Shaping an antibody interface against ferredoxin-thioredoxin reductase

A protein surface that mixes charged side chains, nonpolar groups and exposed backbone poses a chemical problem: a binder must cover it without stranding polar atoms away from water. Here that surface belongs to the catalytic chain of ferredoxin-thioredoxin reductase from Sargassaceae, and the binder is an antibody Fv. All structures and outcomes below are computed predictions, plausible but untested by experiment.

Target sequence: MTLKKSESFYDCIKAMQQFAETYAKQTNTFFSLDPSITSIIITGLATYKDRYKVPLCPCRNYHNEEAEIELNYWICPCISMRERKECHCKLFVQPTESYASKSQKISLDTIYKNL

Starting design: VH: EVQLVESGGGLVQPGGSLRLSCAASGFTFSNHGMNWVRQAPGKGLEWVGEIKSKPDGYTTHYAESVKGRFTISRDDSKNSLYLQMNSLKTEDTAVYYCARKLGFGQAYSKKLRKGNPWGQGTTVTVSS VL: DIVMTQTPLSLSVTPGQPASISCKSSQSLQDMYGNTLLNWVLQKPGQSPQRLIYEASNRDSGVPDRFSGSGSGTDFTLKISRVEAEDVGVYYCMQSLGLPTFGQGTKLEIK

A model of the two together, with the target as the first chain:
Amino acid sequence: MTLKKSESFYDCIKAMQQFAETYAKQTNTFFSLDPSITSIIITGLATYKDRYKVPLCPCRNYHNEEAEIELNYWICPCISMRERKECHCKLFVQPTESYASKSQKISLDTIYKNL
Amino acid sequence: EVQLVESGGGLVQPGGSLRLSCAASGFTFSNHGMNWVRQAPGKGLEWVGEIKSKPDGYTTHYAESVKGRFTISRDDSKNSLYLQMNSLKTEDTAVYYCARKLGFGQAYSKKLRKGNPWGQGTTVTVSS
Amino acid sequence: DIVMTQTPLSLSVTPGQPASISCKSSQSLQDMYGNTLLNWVLQKPGQSPQRLIYEASNRDSGVPDRFSGSGSGTDFTLKISRVEAEDVGVYYCMQSLGLPTFGQGTKLEIK
């Protein structure tokens, strides 16, 4: 299916990269030391944004994705991140954690290399 | 089907008070923020204020023109939204609508986008 | 507050002809996900308002495809390709990025 990787999907990657960088800065959180983790999660967010216009957390299994959108618990930043700065995907890492990098930036080239 | 029915409008003198009600049905009221919007005679729509849902802590926000005079509240057990209006002025004369807010993520649900998010309105006239 | 400015404020159109309404915001309406939180609302005579377009360009359920929305950032347009008698009313743009605000409204009439 050629449409699965459409121009809208790549627009969603750019939007999710910008969102992640902005939100990390706003919350004083950082990306993982392993940029492949950051890349995989951003790609998962972009897949959900392309499908639903909002980024469900890609690290969860959902019984009914549309029902979860209605409840709004697991749209990134999910409720645990919003309330406690706990991102279970490790997209946003507290600076005190051993896996935290010093970076709040990730290039599109890095994301594309992990596709 | 989403239904919102406003009531409690009427004629009141400047400086007076009035309480509006909005009865909601056809959706899970406690999951949604709510708005009040008004329309003065012959004028456009003006947002009055909001109250957020239970998960968002029931916080309220108001337009500057009504801040300190109007109070929004809700009773989720009765599926009801309220607007307490105090120290009324002639410029508060309007039709008042309640409207369901579709927040973060909810706006993209086909189920939740069904139906008109506005009630039919209730008329408040403030004059001597 | 985000100021929304509509032009024209009144529009008289011969049936079957196109109509175009402009809306400008005082700041970008793009949210943190890159979505544009601009809506178009129609109030027909004697009725409560109804949403026509959400996110600048998406038609709500039951809205005819002769209605189209476009634009991004601060400049937005609602077009009606062929105006019909049932399209009479007042059209408002409305933003939901911040505390909601409306444009002044554009009254559409049939001449």
């Amino acid at each position: 299916m050629t449409l699965k990787k459409s121009e809208s999907f790549y627009d969603c990657i750019k939007a999710m990269q910008q969102f992640a960088e902005t939100y990390a800065k706003q919350t004083n959180t950082f990306f993982s030391l392993d940029p492949s983790i950051t890349s995989i999660i951003i790609t998962g967010l972009a897949t959900y944004k392309d499908r639903y216009k909002v980024p469900l957390c890609p690290c969860r299994n959902y019984h009914n994705e549309e029902a979860e959108i209605e409840l709004n618990y697991w749209i990134c930043p999910c409720i645990s991140m919003r309330e406690r700065k706990e991102c279970h995907c490790k997209l946003f890492v507290q600076p005190t954690e051993s896996y935290a990098s010093k970076s709040q930036k990730i290039s599109l080239d890095t994301i594309y290399k992990n596709l | 089907e989403v239904q919102l029915v406003e009531s409690g409008g009427g004629l009141v003198q400047p400086g007076g008070s009035l309480r509006l009600s909005c009865a909601a049905s056809g959706f899970t009221f406690s999951n949604h923020g709510m708005n009040w919007v008004r329309q003065a005679p012959g004028k456009g729509l003006e947002w009055v204020g909001e109250i957020k849902s239970k998960p968002d802590g029931y916080t309220t926000h108001y337009a500057e023109s009504v801040k300190g005079r109007f109070t929004i509240s809700r009773d989720d057990s009765k599926n009801s939204l309220y607007l307490q209006m105090n120290s009324l002025k002639t410029e508060d004369t309007a039709v008042y609508y309640c409207a369901r807010k579709l927040g973060f993520g909810q706006a993209y649900s086909k189920k939740l986008r069904k139906g008109n998010p506005w009630g039919q309105g209730t008329t408040v006239t403030v004059s001597s | 507050d985000i100021v929304m400015t509509q032009t024209p404020l009144s529009l008289s159109v011969t049936p079957g002809q196109p109509a175009s309404i402009s809306c400008k915001s005082s700041q970008s309406l793009q949210d943190m996900y890159g979505n544009t939180l601009l809506n178009w609302v129609l109030q027909k005579p004697g009725q409560s308002p109804q949403r026509l377009i959400y996110e600048a360009s998406n038609r709500d359920s039951g809205v005819p495809d002769r209605f189209s929305g476009s634009g991004s950032g601060t400049d937005f347009t609602l077009k009606i390709s062929r105006v019909e008698a049932e399209d009479v009313g007042v059209y408002y743009c409305m933003q939901s990025l911040g505390l909601p605000t409306f444009g002044q409204g554009t009254k559409l009439e049939i001449k």

The prefixes H: and L: mark the binder's heavy and light chains, and residues without a prefix belong to the target. Numbering is sequential along each chain.

1. What happens when H: tyrosine 108, in CDR-H3, changes to tryptophan? Prediction: The mutant ranks worse than the starting design, which stays in place. Tryptophan offers a larger aromatic surface and lacks the hydroxyl of tyrosine. Neither version can be placed reliably on the target, so contacts cannot explain the loss.

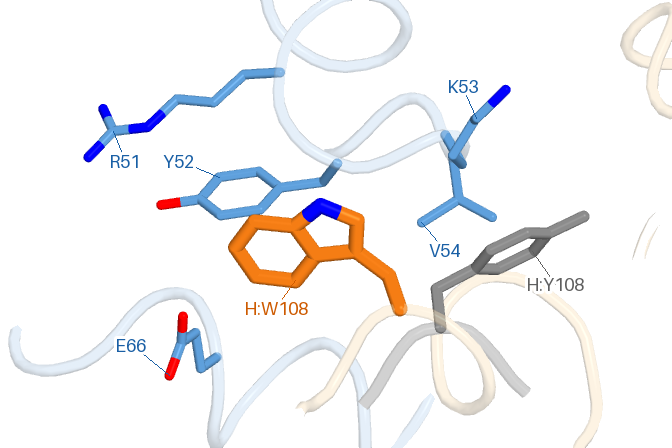
H: tyrosine 108 (gray) to tryptophan (orange), with target residues Arg51, Tyr52, Lys53, Val54 and Glu66 in blue. Throughout, dashed lines are the polar contacts of just the one model drawn; some don't hold up in repeat predictions, and the text doesn't count them.

2. How do three mutations fare together: H: phenylalanine 104 to methionine and H: tyrosine 108 to arginine in CDR-H3, and L: tyrosine 33 to phenylalanine in CDR-L1? Prediction: The combination ranks lower, and the starting design is kept. It removes two rings from CDR-H3, adds a positive charge and takes a hydroxyl from CDR-L1. The binding geometry remains uncertain, and no single mutation can be blamed.

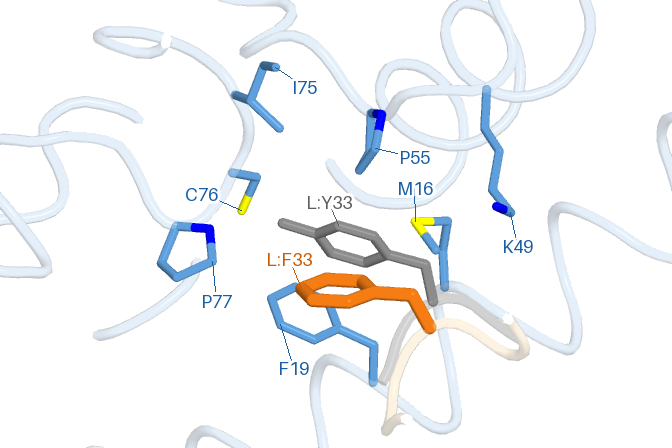
L: tyrosine 33 to phenylalanine, among target residues including Met16, Phe19, Lys49 and Cys76.

3. What is the effect of H: glutamine 106 to tyrosine, in CDR-H3? Prediction: This mutant ranks higher and becomes the best design so far. The antibody now takes a defined position, with the new ring resting against the target's Val54. Covering that nonpolar side chain may help settle the loop in this particular sequence.

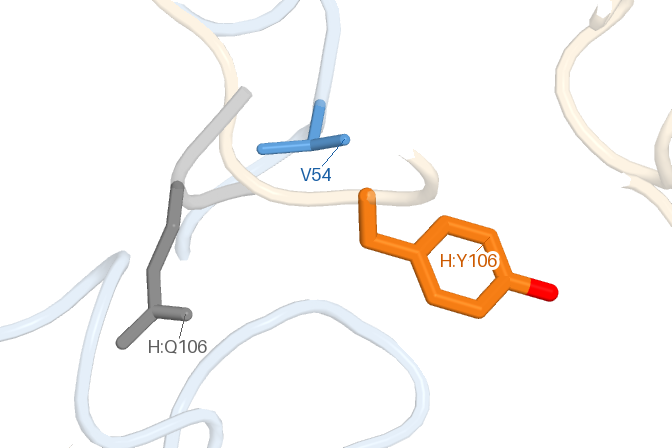
H: glutamine 106 to tyrosine beside target Val54, with the old binder laid onto the new pose.

4. What follows from L: asparagine 35 to phenylalanine, in CDR-L1? Prediction: There is a large predicted loss, and the mutation is dropped. L:Asn35 forms hydrogen bonds to the target's Lys49 and to the backbone of Lys53. A phenyl ring can make neither, and the mutant has no dependable placement, which suggests that these bonds help anchor the light chain.

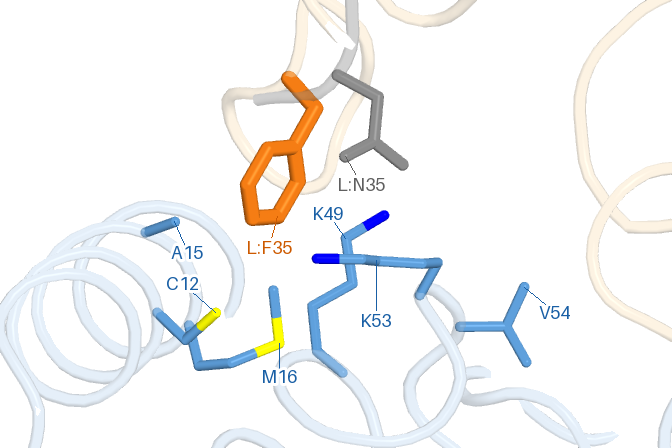
L: asparagine 35 to phenylalanine, with target residues including Met16, Lys49, Lys53 and Val54.

5. How does H: proline 55 to alanine, in CDR-H2, compare? Prediction: Predicted binding is essentially unchanged, and proline stays. Both residues lie against the target's Tyr73, so a small nonpolar group seems sufficient there. Elsewhere H:Tyr106 picks up a contact with Ile69, without a net benefit.

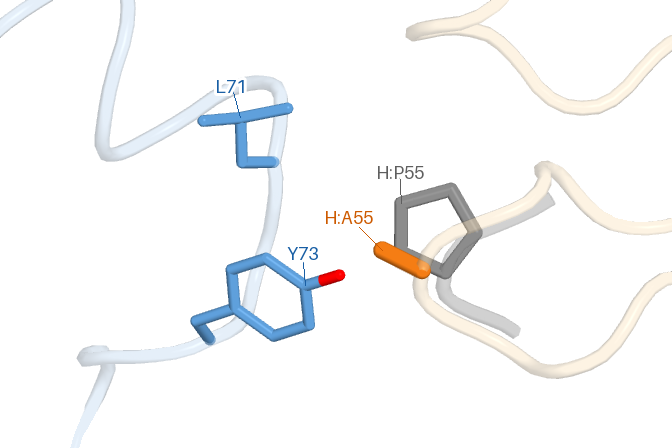
H: proline 55 to alanine, with target Leu71 and Tyr73.

6. What does H: asparagine 31 to phenylalanine do in CDR-H1? Prediction: The mutant ranks worse and is set aside. The ring touches the target's Leu71, as asparagine does, but the antibody shifts on the target. Although phenylalanine and leucine are chemically compatible, making room for the ring may disturb the fit elsewhere.

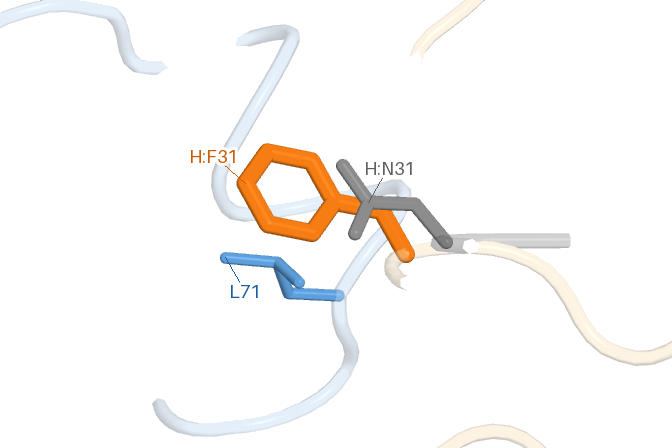
H: asparagine 31 to phenylalanine, next to target Leu71.

7. Where does H: serine 109 to phenylalanine, in CDR-H3, rank? Prediction: It ranks lower, so serine is retained. A hydrogen bond to the target's Glu66 gives way to ring contacts with Tyr52, Glu66 and Ile69. H:Asp56 gains a hydrogen bond to Asn72, while L:Tyr33 loses touch with Val54. The bulky ring may buy its local contacts at the expense of the wider interface.

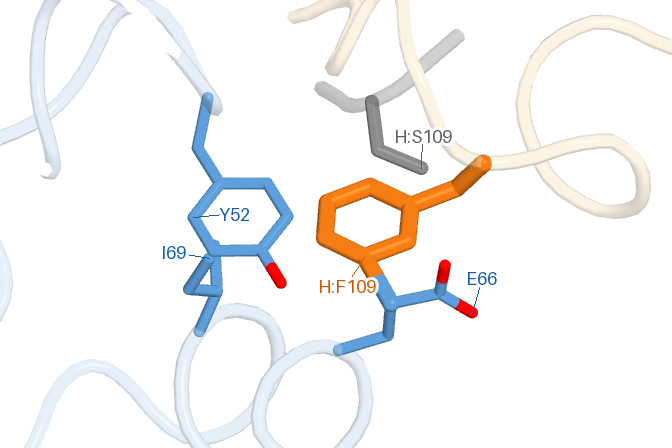
H: serine 109 to phenylalanine, with target Tyr52, Glu66 and Ile69 and the old binder superimposed on the new pose.

8. What comes of combining H: threonine 28 to alanine in CDR-H1 with H: phenylalanine 104 to proline and H: serine 109 to valine in CDR-H3? Prediction: Predicted binding is improved, and all three mutations are carried forward. H:Thr28 and H:Phe104 have no lasting target contacts, whereas the backbone of H:Ala28 hydrogen-bonds to Glu70 and H:Pro104 meets Val54. H:Val109 trades the serine's hydrogen bond to Glu66 for packing against Glu66 and Ile69. The antibody also moves: H:Asn31 reaches Glu70, H:Tyr108 rests on Lys53, and H:Lys111 forms a salt bridge with Glu70. Proline and valine may stiffen the loop in a useful shape, but the credit belongs to the group.

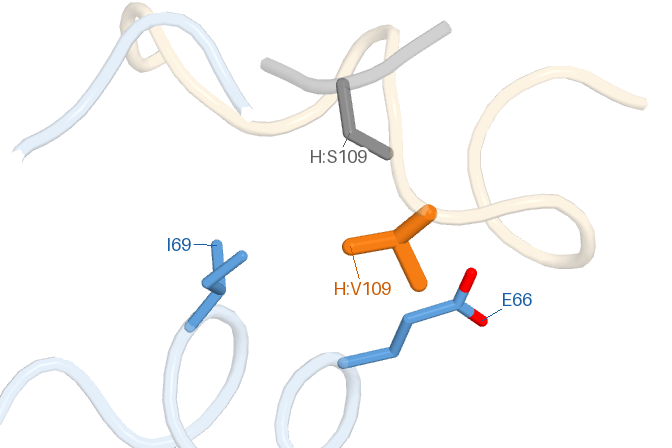
H: serine 109 to valine, with target Glu66 and Ile69 and the old binder laid onto the new pose.

9. What happens with L: methionine 32 to tryptophan, in CDR-L1? Prediction: The mutant ranks far lower and is not kept. Methionine fits against the target's Phe19 and Pro77, where its flexible, nonpolar chain can adapt to both rings. With tryptophan the complex is no longer well defined, perhaps because the rigid indole is too large for that space.

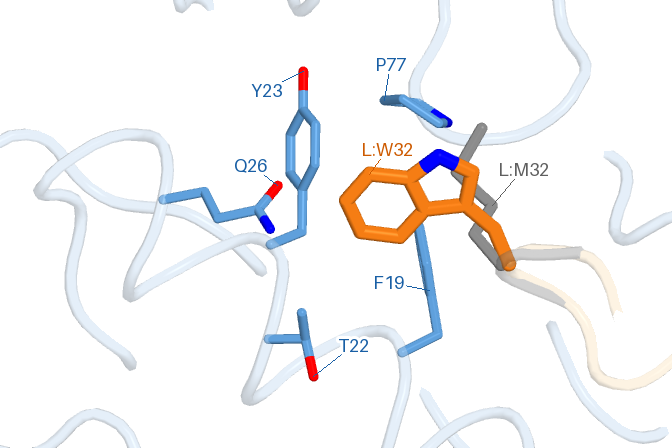
L: methionine 32 to tryptophan, with target Phe19, Thr22, Tyr23, Gln26 and Pro77.

10. How does L: asparagine 35 to phenylalanine fare alongside the revised heavy chain? Prediction: Predicted binding is again greatly reduced, and asparagine stays. Its hydrogen bonds to Lys49 and the Lys53 backbone persist in the best design so far, while the mutant lacks a reliable position. The heavy-chain mutations apparently cannot compensate.

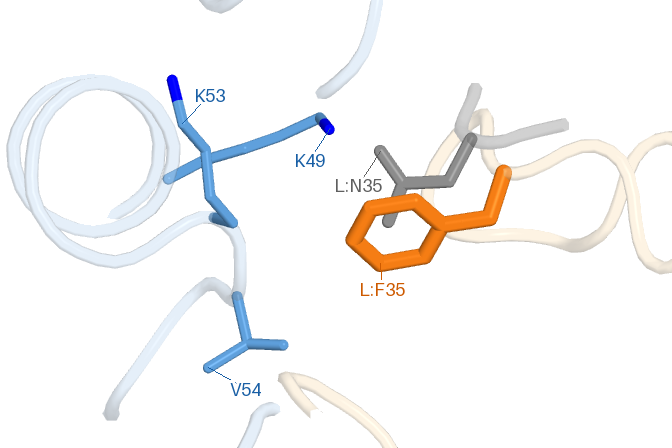
L: asparagine 35 to phenylalanine, with target Lys49, Lys53 and Val54.

11. What is the effect of H: asparagine 31 to alanine, in CDR-H1? Prediction: The two rank about equally, and asparagine is retained. Alanine keeps the contact with the target's Leu71 and gives up the one with Glu70. The amide therefore seems to contribute little, and the earlier loss with phenylalanine more likely reflects bulk.

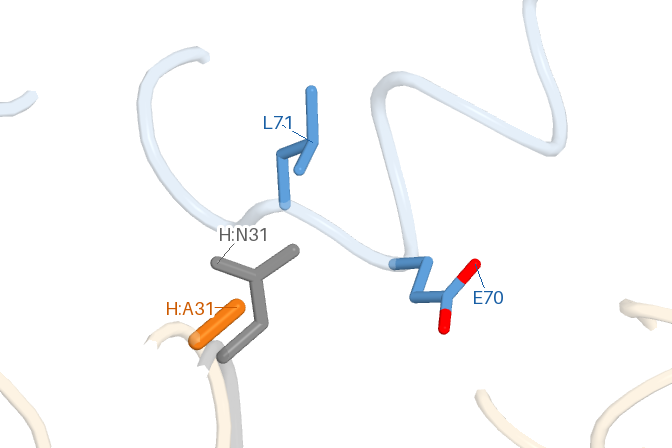
H: asparagine 31 to alanine, with target Glu70 and Leu71.

12. What results from H: valine 109 to serine and H: lysine 114 to valine in CDR-H3, together with L: asparagine 35 to phenylalanine? Prediction: The set ranks far worse, and none of it is adopted. It replaces the valine lying against Glu66 and Ile69, a lysine with no consistent target partner, and the asparagine bonded to Lys49 and Lys53. No trustworthy complex emerges. The light-chain mutation causes a large predicted loss alone and could account for this one, leaving the other two unresolved.

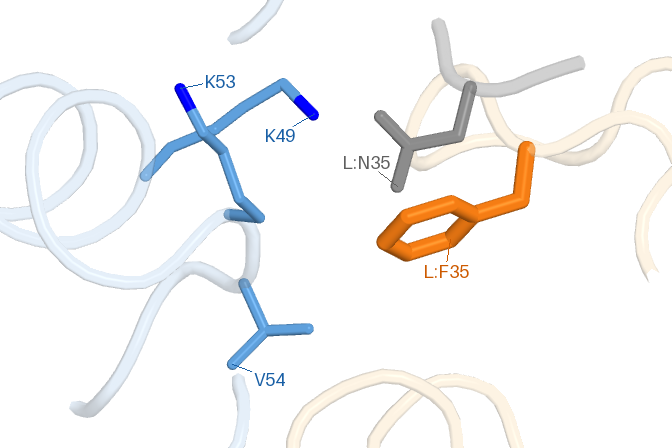
Target Lys49, Lys53 and Val54 around L: asparagine 35 to phenylalanine.

13. How does H: tyrosine 108 to arginine, in CDR-H3, fare by itself? Prediction: Predicted binding is about the same, so tyrosine remains. Arginine preserves the packing against the target's Tyr52 and Lys53 and adds a hydrogen bond to the backbone of Arg51. However, it brings a positive charge close to Lys53, and the salt bridge from H:Lys111 to Glu70 disappears. These effects may roughly cancel.

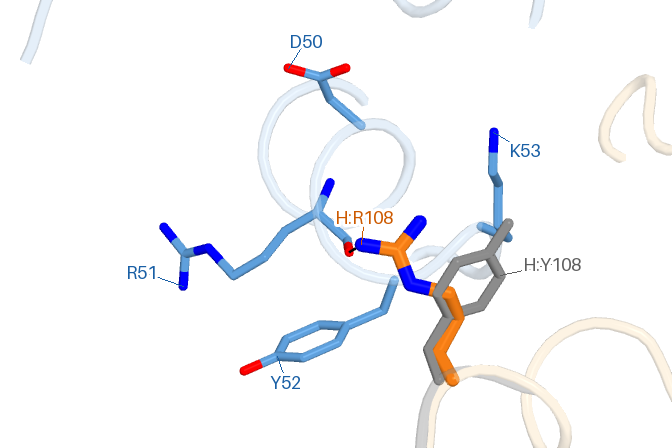
H: tyrosine 108 to arginine, with target Asp50, Arg51, Tyr52 and Lys53.

14. What follows from H: tyrosine 106 to glutamine, the starting residue at this CDR-H3 position? Prediction: A large predicted gain makes this mutant the best design so far. By this stage tyrosine has no stable hold on the target, whereas glutamine lies against Glu70 and hydrogen-bonds to its backbone. H:Pro104 loses its contact with Val54. Since tyrosine ranks higher in mutant 3, the preference probably depends on the surroundings: the mutations of mutant 8 may position the loop so that an amide can find a partner.

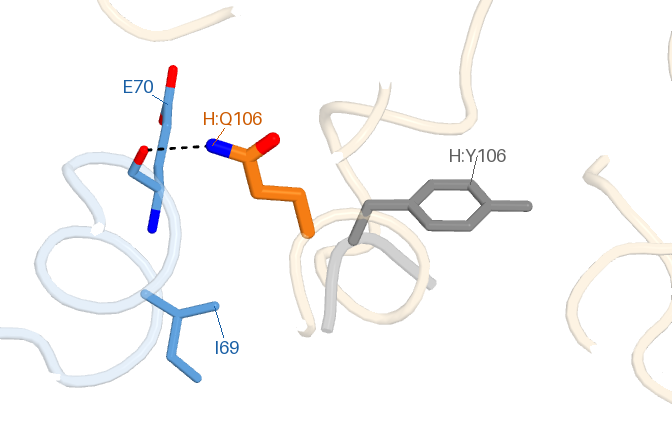
H: tyrosine 106 to glutamine, with target Ile69 and Glu70.

15. What is the joint effect of H: proline 55 to isoleucine in CDR-H2, L: asparagine 35 to phenylalanine in CDR-L1 and L: proline 100 to leucine in CDR-L3? Prediction: The mutant ranks far lower and is discarded. Beforehand, H:Pro55 touches Tyr73, L:Asn35 bonds to Lys49 and Lys53, and L:Pro100 has no regular target contact. Afterward the antibody's placement is uncertain. Replacing the asparagine is again a plausible cause, and the proline mutations cannot be judged separately.

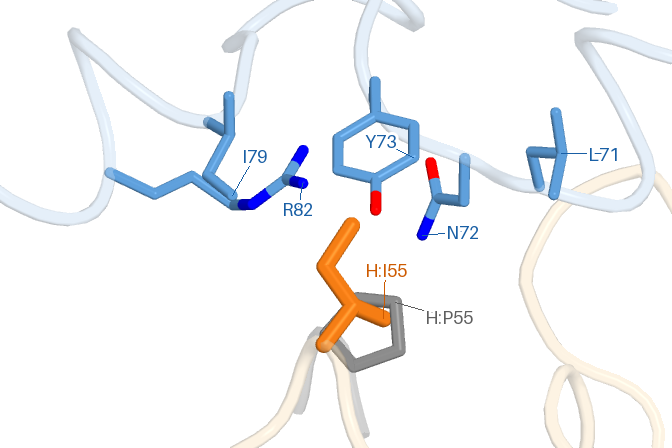
H: proline 55 to isoleucine, with target Leu71, Asn72, Tyr73, Ile79 and Arg82.

The best design overall is mutant 14, which ranks far better than the start and has a confidently predicted interface. It differs from the start by H: threonine 28 to alanine, H: phenylalanine 104 to proline and H: serine 109 to valine.

Final design: VH: EVQLVESGGGLVQPGGSLRLSCAASGFAFSNHGMNWVRQAPGKGLEWVGEIKSKPDGYTTHYAESVKGRFTISRDDSKNSLYLQMNSLKTEDTAVYYCARKLGPGQAYVKKLRKGNPWGQGTTVTVSS VL: DIVMTQTPLSLSVTPGQPASISCKSSQSLQDMYGNTLLNWVLQKPGQSPQRLIYEASNRDSGVPDRFSGSGSGTDFTLKISRVEAEDVGVYYCMQSLGLPTFGQGTKLEIK

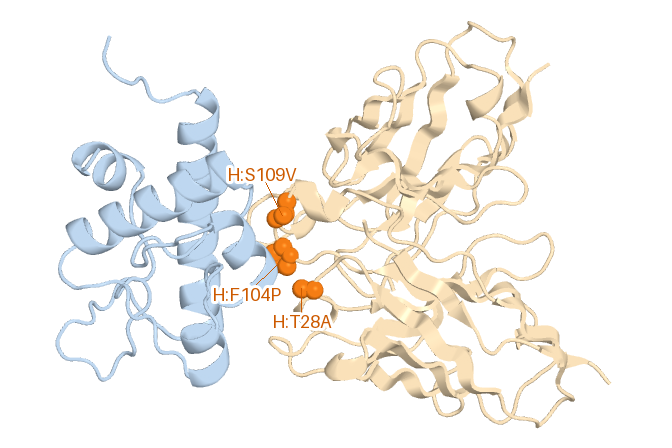
The whole final complex, with the target in pale blue, the binder in pale orange and the side chains that differ from the start as orange spheres.

What does this target want from a binder? In CDR-L1, the predictions favor a small polar amide, L:Asn35, to bond with Lys49 and the Lys53 backbone, and a flexible nonpolar chain, L:Met32, against Phe19. Between them, the aromatic L:Tyr33 covers a patch including Met16, Phe19, Val54 and Ile75 and hydrogen-bonds to Lys49 and the Cys76 backbone, although no mutant tests it alone.

In CDR-H3, the predictions favor surrounding Glu70 with an amide for its backbone (H:Gln106), a positive charge for its carboxylate (H:Lys111) and nonpolar packing (H:Leu112). Glutamine is preferred in the company of H:Ala28, H:Pro104 and the compact H:Val109, which rests on Glu66. There is latitude elsewhere, since alanine can stand in for H:Asn31 or H:Pro55, and arginine for H:Tyr108. The predictions disfavor large rings in place of L:Asn35 or L:Met32 above all, and also phenylalanine in place of H:Asn31 or H:Ser109.